Design review of a minibinder against a nonstructural protein

The target is a nonstructural protein, and the chain used here may be a single domain of it.

Target sequence: MIFKIFAIYDQKAGAYLPPFFLPTDGMATRTFSDCVNKEDHQFHAHPADYTLFGLGEFDDETAAIIPFEVVKSYGTGVEFIDQPPPEI

Starting minibinder, 94 residues: SPSPKEQERIREVGERFYALAKELKKKVERGEFTARDILRAAKIIDEMDKTESRALKRIGQKLAEALALFQMGLASKEELVKAFDDAIRDYENQ

This is the structural model for those sequences.
């Protein structure tokens, strides 16, 4: 199976949070949107500080890691605020 | 409404999810949840998202959120157990 690799950049810390795997971009963007719009979540408190990136792919059958030539920005938390999560 | 073939797929995926979620909940509770189990969970979540079942898609997305937060170190073991328990309960109540 091909997994997608994501990471959230914390601008104030100057570092990425630990990366995570999900099957699709849609799951990752919905996850980030939900966290940003949840009043008790750290991403909600300072949404401009956090950016969701796609880093590449991982094939769990071959152990291949295929980084993107350029990391894919899905936007900062500000771009997701006041938007409902995509309907499933 | 889903075709007979898609209804069979929804039942098959749902049953495999239910068995796996109960197994993985126990593994998290016992401190036996491994990196392999993350990939197993992500695989069944992908299969659930590919069905025409709104219920399976929503159960899978909530579990995907918990799995992502756990991988980032932003969710505790106890929060992951709760996420599996909620997913099992949501499946039972559909």
């Amino acid at each position: 199976m091909i997994f997608k690799i994501f990471a959230i950049y914390d601008q104030k810390a100057g570092a990425y949070l630990p990366p995570f795997f999900l099957p699709t971009d849609g799951m990752a963007t919905r996850t980030f949107s939900d966290c940003v719009n949840k009043e008790d979540h750290q991403f909600h408190a300072h949404p401009a500080d956090y950016t969701l990136f796609g880093l590449g792919e991982f094939d769990d059958e071959t152990a291949a890691i295929i980084p993107f030539e350029v990391v894919k920005s899905y936007g900062t938390g500000v771009e997701f605020i006041d938007q409902p999560p995509p309907e499933i | 409404s889903p075709s007979p073939k898609e209804q069979e797929r929804i039942r098959e995926v749902g049953e495999r999810f239910y068995a796996l979620a109960k197994e993985l909940k126990k593994k998290v509770e016992r401190g036996e949840f491994t990196a392999r189990d993350i990939l197993r969970a992500a695989k069944i979540i992908d299969e659930m998202d590919k069905t025409e079942s709104r219920a399976l898609k929503r159960i899978g997305q909530k579990l995907a959120e918990a799995l992502a937060l756990f991988q980032m170190g932003l969710a505790s073991k106890e929060e992951l157990v709760k996420a599996f328990d909620d997913a099992i309960r949501d499946y039972e109540n559909q």

The site on the target includes the strand residues F3, I8, F20, F21 and L22, a helical stretch carrying M27, R30, T31, D34 and C35, and loop residues such as M1, P23 and I88. The binder meets it mainly through its second and third helices. All structures and binding effects described here are computed, and however reasonable they look, none has been measured. Each mutant is compared with the parent, meaning the best design up to that point, and every replacement is in the binder.

A42Y, in helix 2, is predicted to weaken binding. The alanine rests against target F3 and P23. Tyrosine keeps both, reaches target L22 and forms a hydrogen bond to the backbone of target F21. These added contacts do not explain the loss, although fitting a rigid ring and its hydroxyl here may carry a cost. The parent keeps alanine.

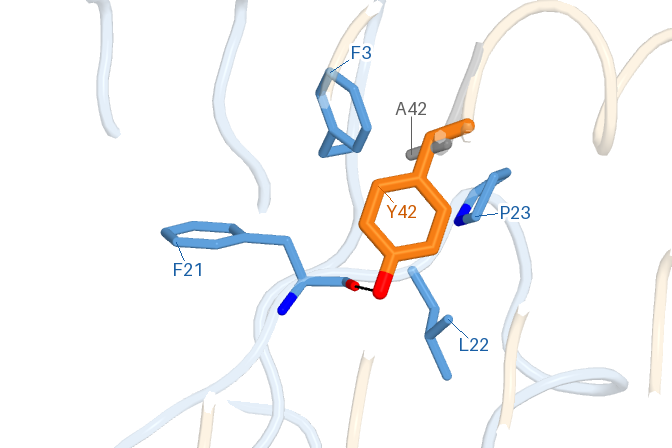
Binder A42Y with target F3, F21, L22 and P23, showing the old side chain in gray, the new one in orange and target residues in blue. Each close-up shows one of several predicted models, with close polar atoms joined by dashes; only those that persist from model to model count as bonds in the text.

With Q61W, in helix 3, predicted affinity increases. The glutamine hydrogen-bonds to target R30, T31 and the backbone of M27, and lies against R30 and I88. Tryptophan gives up those bonds and covers target G26, M27, R30 and I88. Elsewhere, binder A64 meets target M27 and binder A68 meets target L22, while binder D49 loses its salt bridge to target R30. The broad indole probably buries enough surface to outweigh the polar losses. This mutant becomes the parent.

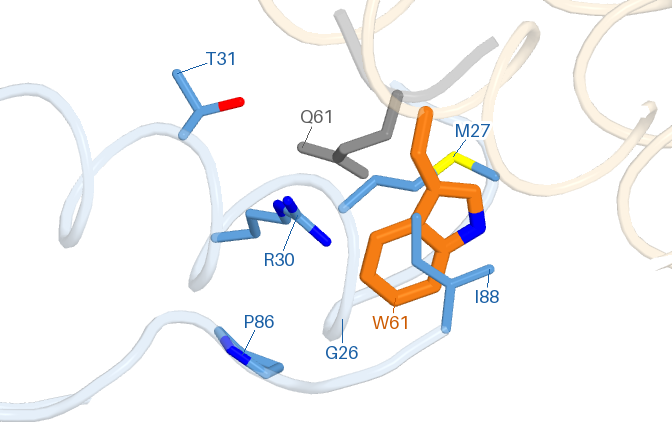
Binder Q61W among target G26, M27, R30, T31 and I88.

L69V, further along helix 3, leaves predicted binding about the same. In this parent the leucine only grazes target T31, C35 and H41, and the shorter valine grazes C35 alone. There seems to be little packing to lose, and leucine stays.

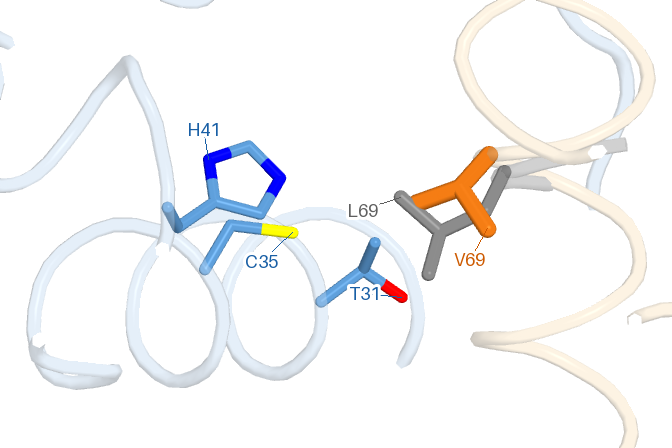
Binder L69V beside target T31, C35 and H41.

L74E, in the loop after helix 3, is computed to be neutral. Leucine lies against target F43, whereas glutamate hydrogen-bonds to target Q42. The exchange of a nonpolar contact for a charged group's hydrogen bond appears roughly even, and the replacement is not kept.

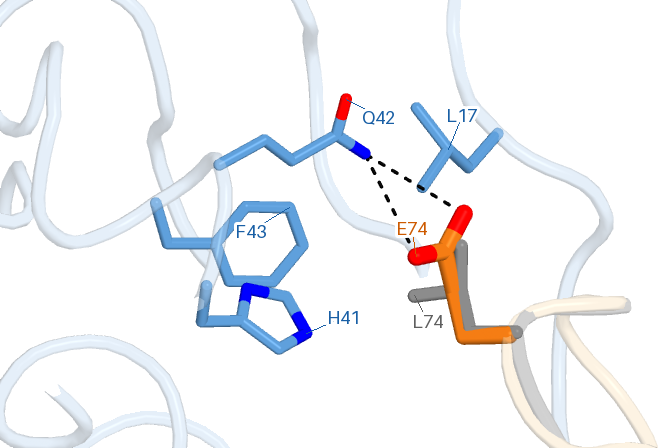
Binder L74E near target L17, H41, Q42 and F43.

The helix 2 mutant D46E is less likely to bind, by the model. Both acids sit against target M1 and P23, so the contacts offer no explanation. Since the charge is unchanged, the extra length or flexibility of glutamate may be the drawback. Aspartate remains.

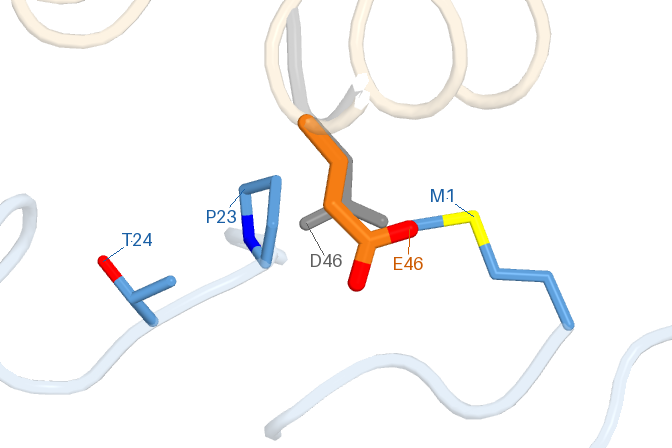
Binder D46E alongside target M1, P23 and T24.

L74Q is predicted to strengthen binding. The loop side chain leaves target F43 and settles against target L17. Glutamine can pack with its methylene groups while offering water a neutral amide, which may suit this spot better than either a wholly nonpolar leucine or a charged glutamate. Q74 joins W61 in the parent.

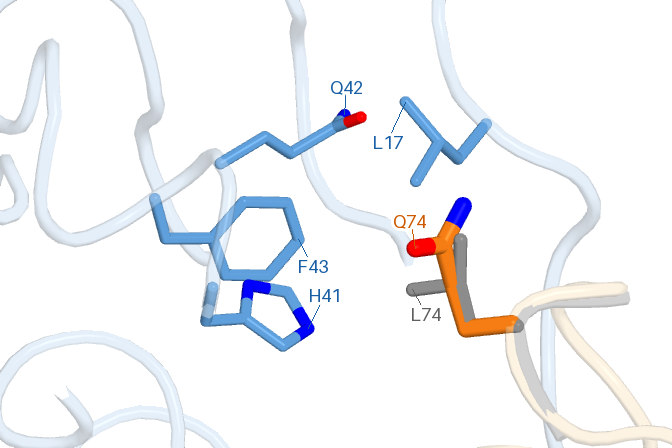
Binder L74Q with target L17, H41, Q42 and F43.

A68Y, in helix 3, is computed to be strongly unfavorable. The alanine's methyl group fits against target F20 and L22, but with tyrosine the binder can no longer be placed reliably on the target, so there are no new contacts to interpret. The helix probably passes too close to the target here to admit a large ring. Alanine is retained.

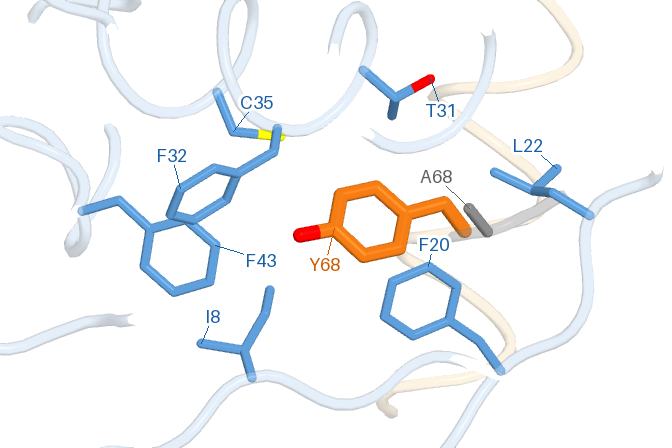
Binder A68Y amid target I8, F20, L22, T31, F32, C35 and F43.

Predicted affinity decreases with I45L, in helix 2. Isoleucine packs against target M27, which leucine hardly reaches, and binder A42 also loses touch with target P23. The two side chains are equal in size, so shape is the likely cause: isoleucine branches next to the backbone and leucine one carbon further out. The parent is unchanged.

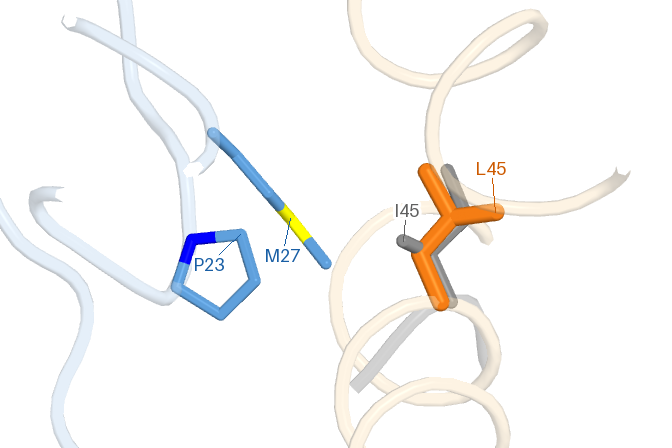
Binder I45L next to target P23 and M27.

D49E, one turn along the same helix, is predicted to weaken binding. Aspartate and glutamate both lean on target M27, and the contacts do not distinguish them. The longer chain may be harder to accommodate beside the methionine. The replacement is dropped.

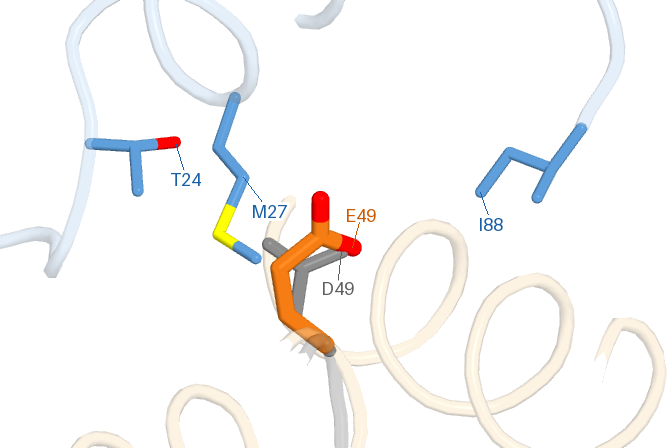
Binder D49E near target T24, M27 and I88.

The A42L mutant is more likely to bind, by the model. Leucine preserves alanine's contacts with target F3 and P23 and extends to target F21 and L22. Tyrosine reaches the same residues with the opposite result, so added bulk alone is not the answer. A moderately sized aliphatic side chain seems to fit this hydrophobic patch better than a long, rigid one with a polar tip. The parent now carries L42, W61 and Q74.

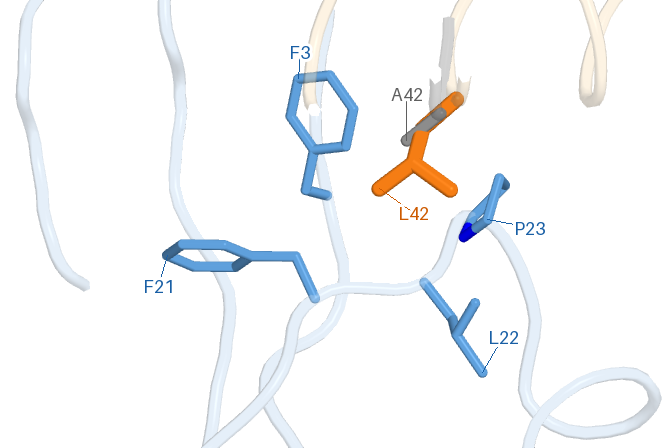
Binder A42L with target F3, F21, L22 and P23.

K57R, in helix 3, makes no appreciable difference to predicted affinity. Lysine and arginine both lie along target I88, and either long, positively charged side chain appears able to supply that contact. Lysine stays.

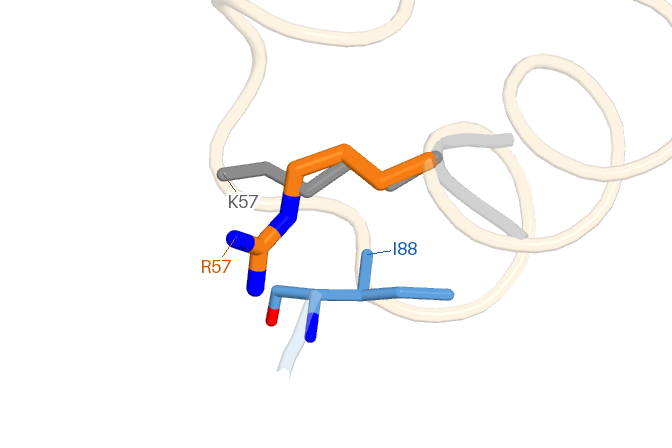
Binder K57R beside target I88.

With Q71Y, near the end of helix 3, predicted affinity decreases sharply. Glutamine rests on target F20 and hydrogen-bonds to the backbone of target F21, while tyrosine keeps only the F20 contact. The change spreads to helix 2, where binder L39 loses target F21 and binder L42 loses target F21 and L22. A contact gained between binder A64 and target M27 does not compensate. The amide's bond to the strand plausibly holds the neighboring hydrophobic packing in place, and the parent keeps glutamine.

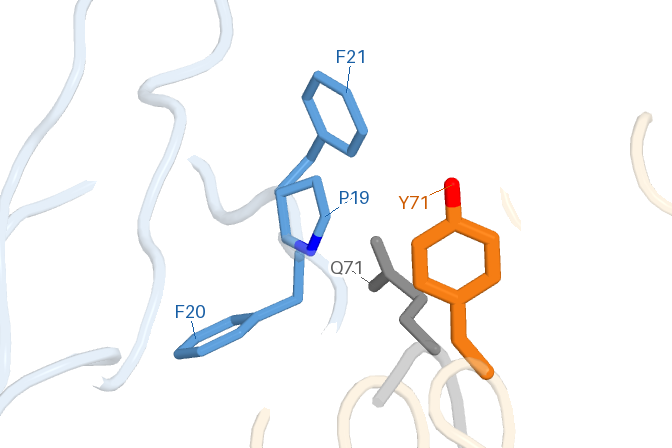
Binder Q71Y alongside target P19, F20 and F21.

R54E, a charge reversal in helix 3, is computed to be neither favorable nor unfavorable. Arginine has no consistent contact with the target, and glutamate merely brushes target I88. The position seems too peripheral for its charge to matter, and the replacement is set aside.

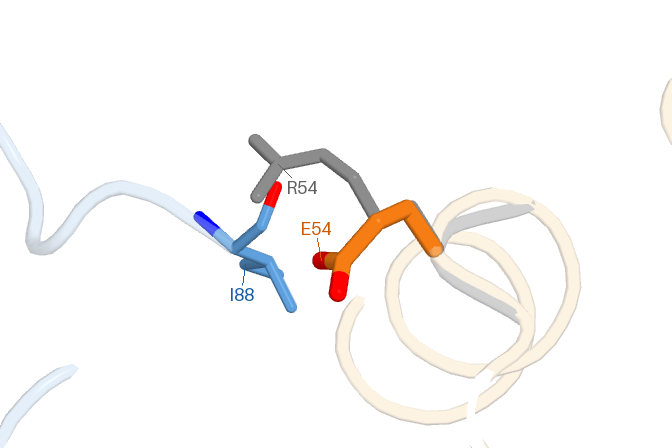
Binder R54E with target I88.

The I45V mutant is about as likely to bind as the parent, by the model. Valine, though smaller, maintains the packing against target M27. It shares isoleucine's branch next to the backbone, which leucine lacks, supporting the idea that shape counts for more than size here. Isoleucine remains in the parent.

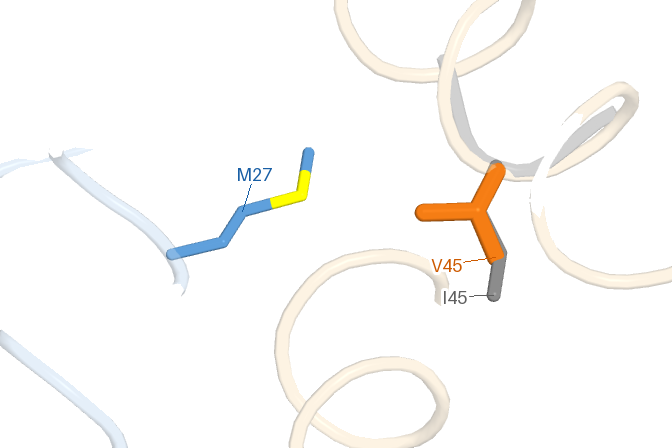
Binder I45V next to target M27.

D49Q is computed to be unfavorable. Glutamine still touches target M27, as aspartate does, but binder R58 loses its contact with target I88. Removal of the charge cannot be the shared cause of the losses at this position, because glutamate keeps the charge and also fares worse. Both are longer than aspartate, which makes length the more plausible reason. Aspartate is kept.

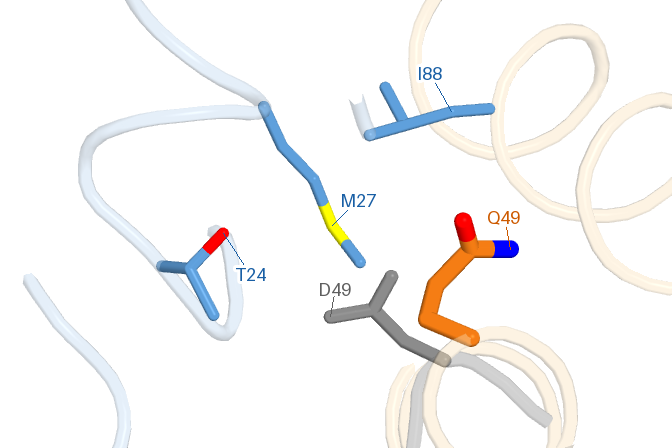
Binder D49Q among target T24, M27 and I88.

Predicted binding is essentially unchanged by R54H. Neither arginine nor histidine engages the target in a sustained way, which agrees with the position's indifference to glutamate. The parent retains arginine.

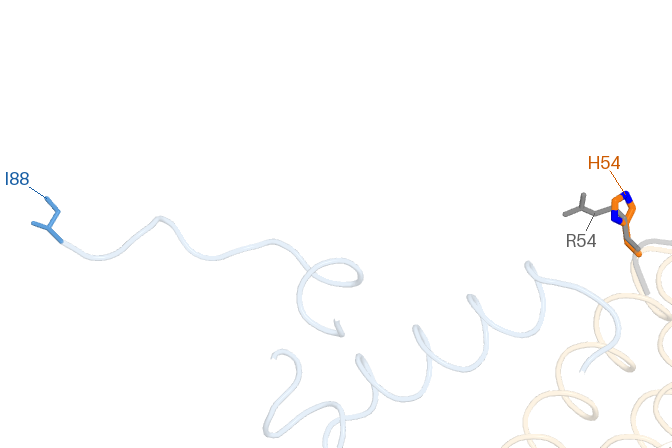
Binder R54H shown with target I88.

E65S, in helix 3, has no clear effect on predicted affinity. Glutamate lies against target T31 and D34, placing its negative charge close to that of D34. Serine removes this pairing, still touches T31 and adds a hydrogen bond to it. However, binder L39 loses target F21, and binder Q74 loses a hydrogen bond that it makes to target Q42 in this parent. The gains and losses may cancel, and the replacement is not carried forward.

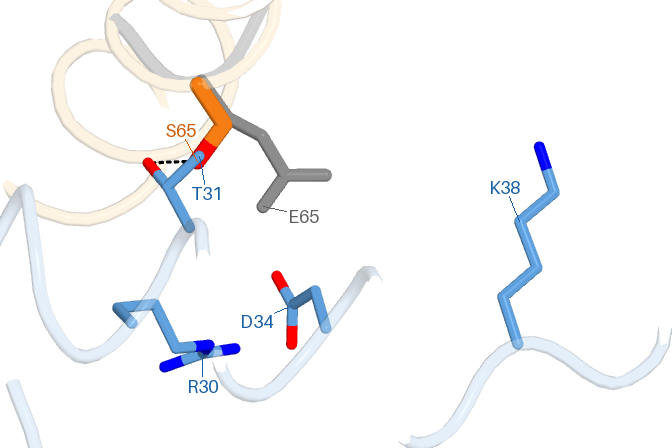
Binder E65S near target R30, T31, D34 and K38.

The best design overall combines A42L, Q61W and L74Q. Each is computed to be favorable against its own parent, and together they give a design that is far more likely to bind than the starting one, by the model, with a confidently predicted interface.

Final sequence: SPSPKEQERIREVGERFYALAKELKKKVERGEFTARDILRALKIIDEMDKTESRALKRIGWKLAEALALFQMGQASKEELVKAFDDAIRDYENQ

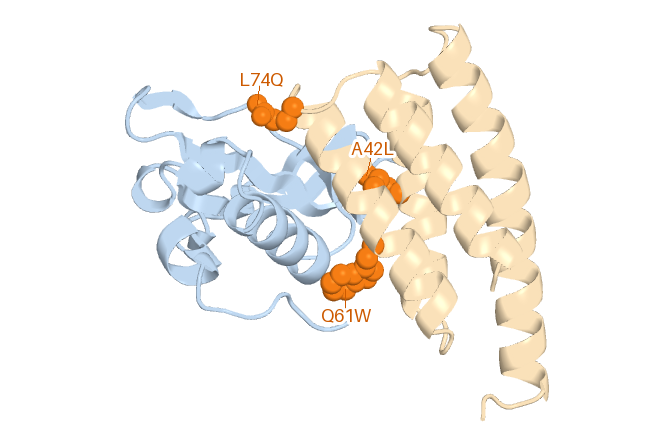
The whole final complex, with the target in pale blue, the binder in pale orange and the side chains that differ from the start as orange spheres.

The predictions favor a binder that covers the target's nonpolar surfaces with side chains of suitable shape. At binder position 42 that means leucine, spanning target F3, F21, L22 and P23, with binder L39 alongside. At position 61 it means a broad tryptophan ring over target G26, M27, R30 and I88, even at the cost of hydrogen bonds. Beside target M27, the model prefers isoleucine or valine at position 45 and the short aspartate at 49, and it also prefers aspartate to glutamate at 46, against target M1 and P23.

Around target F20, the predictions favor a small alanine at binder position 68 and a glutamine at 71 that can bond to the backbone of target F21. In the following loop, neutral glutamine is the best of the residues tried at 74, lying against target L17 and bonding to target Q42. Binder M72 on target I8 and F20, and the salt bridge from binder K43 to target D60, also belong to the final interface, but no mutant tests them. Binder positions 54, 57, 65 and 69 accept the replacements tried without a predicted gain. The changes to avoid, by the model, are above all tyrosine at 68 or 71, and then tyrosine at 42, leucine at 45, and longer side chains at 46 or 49.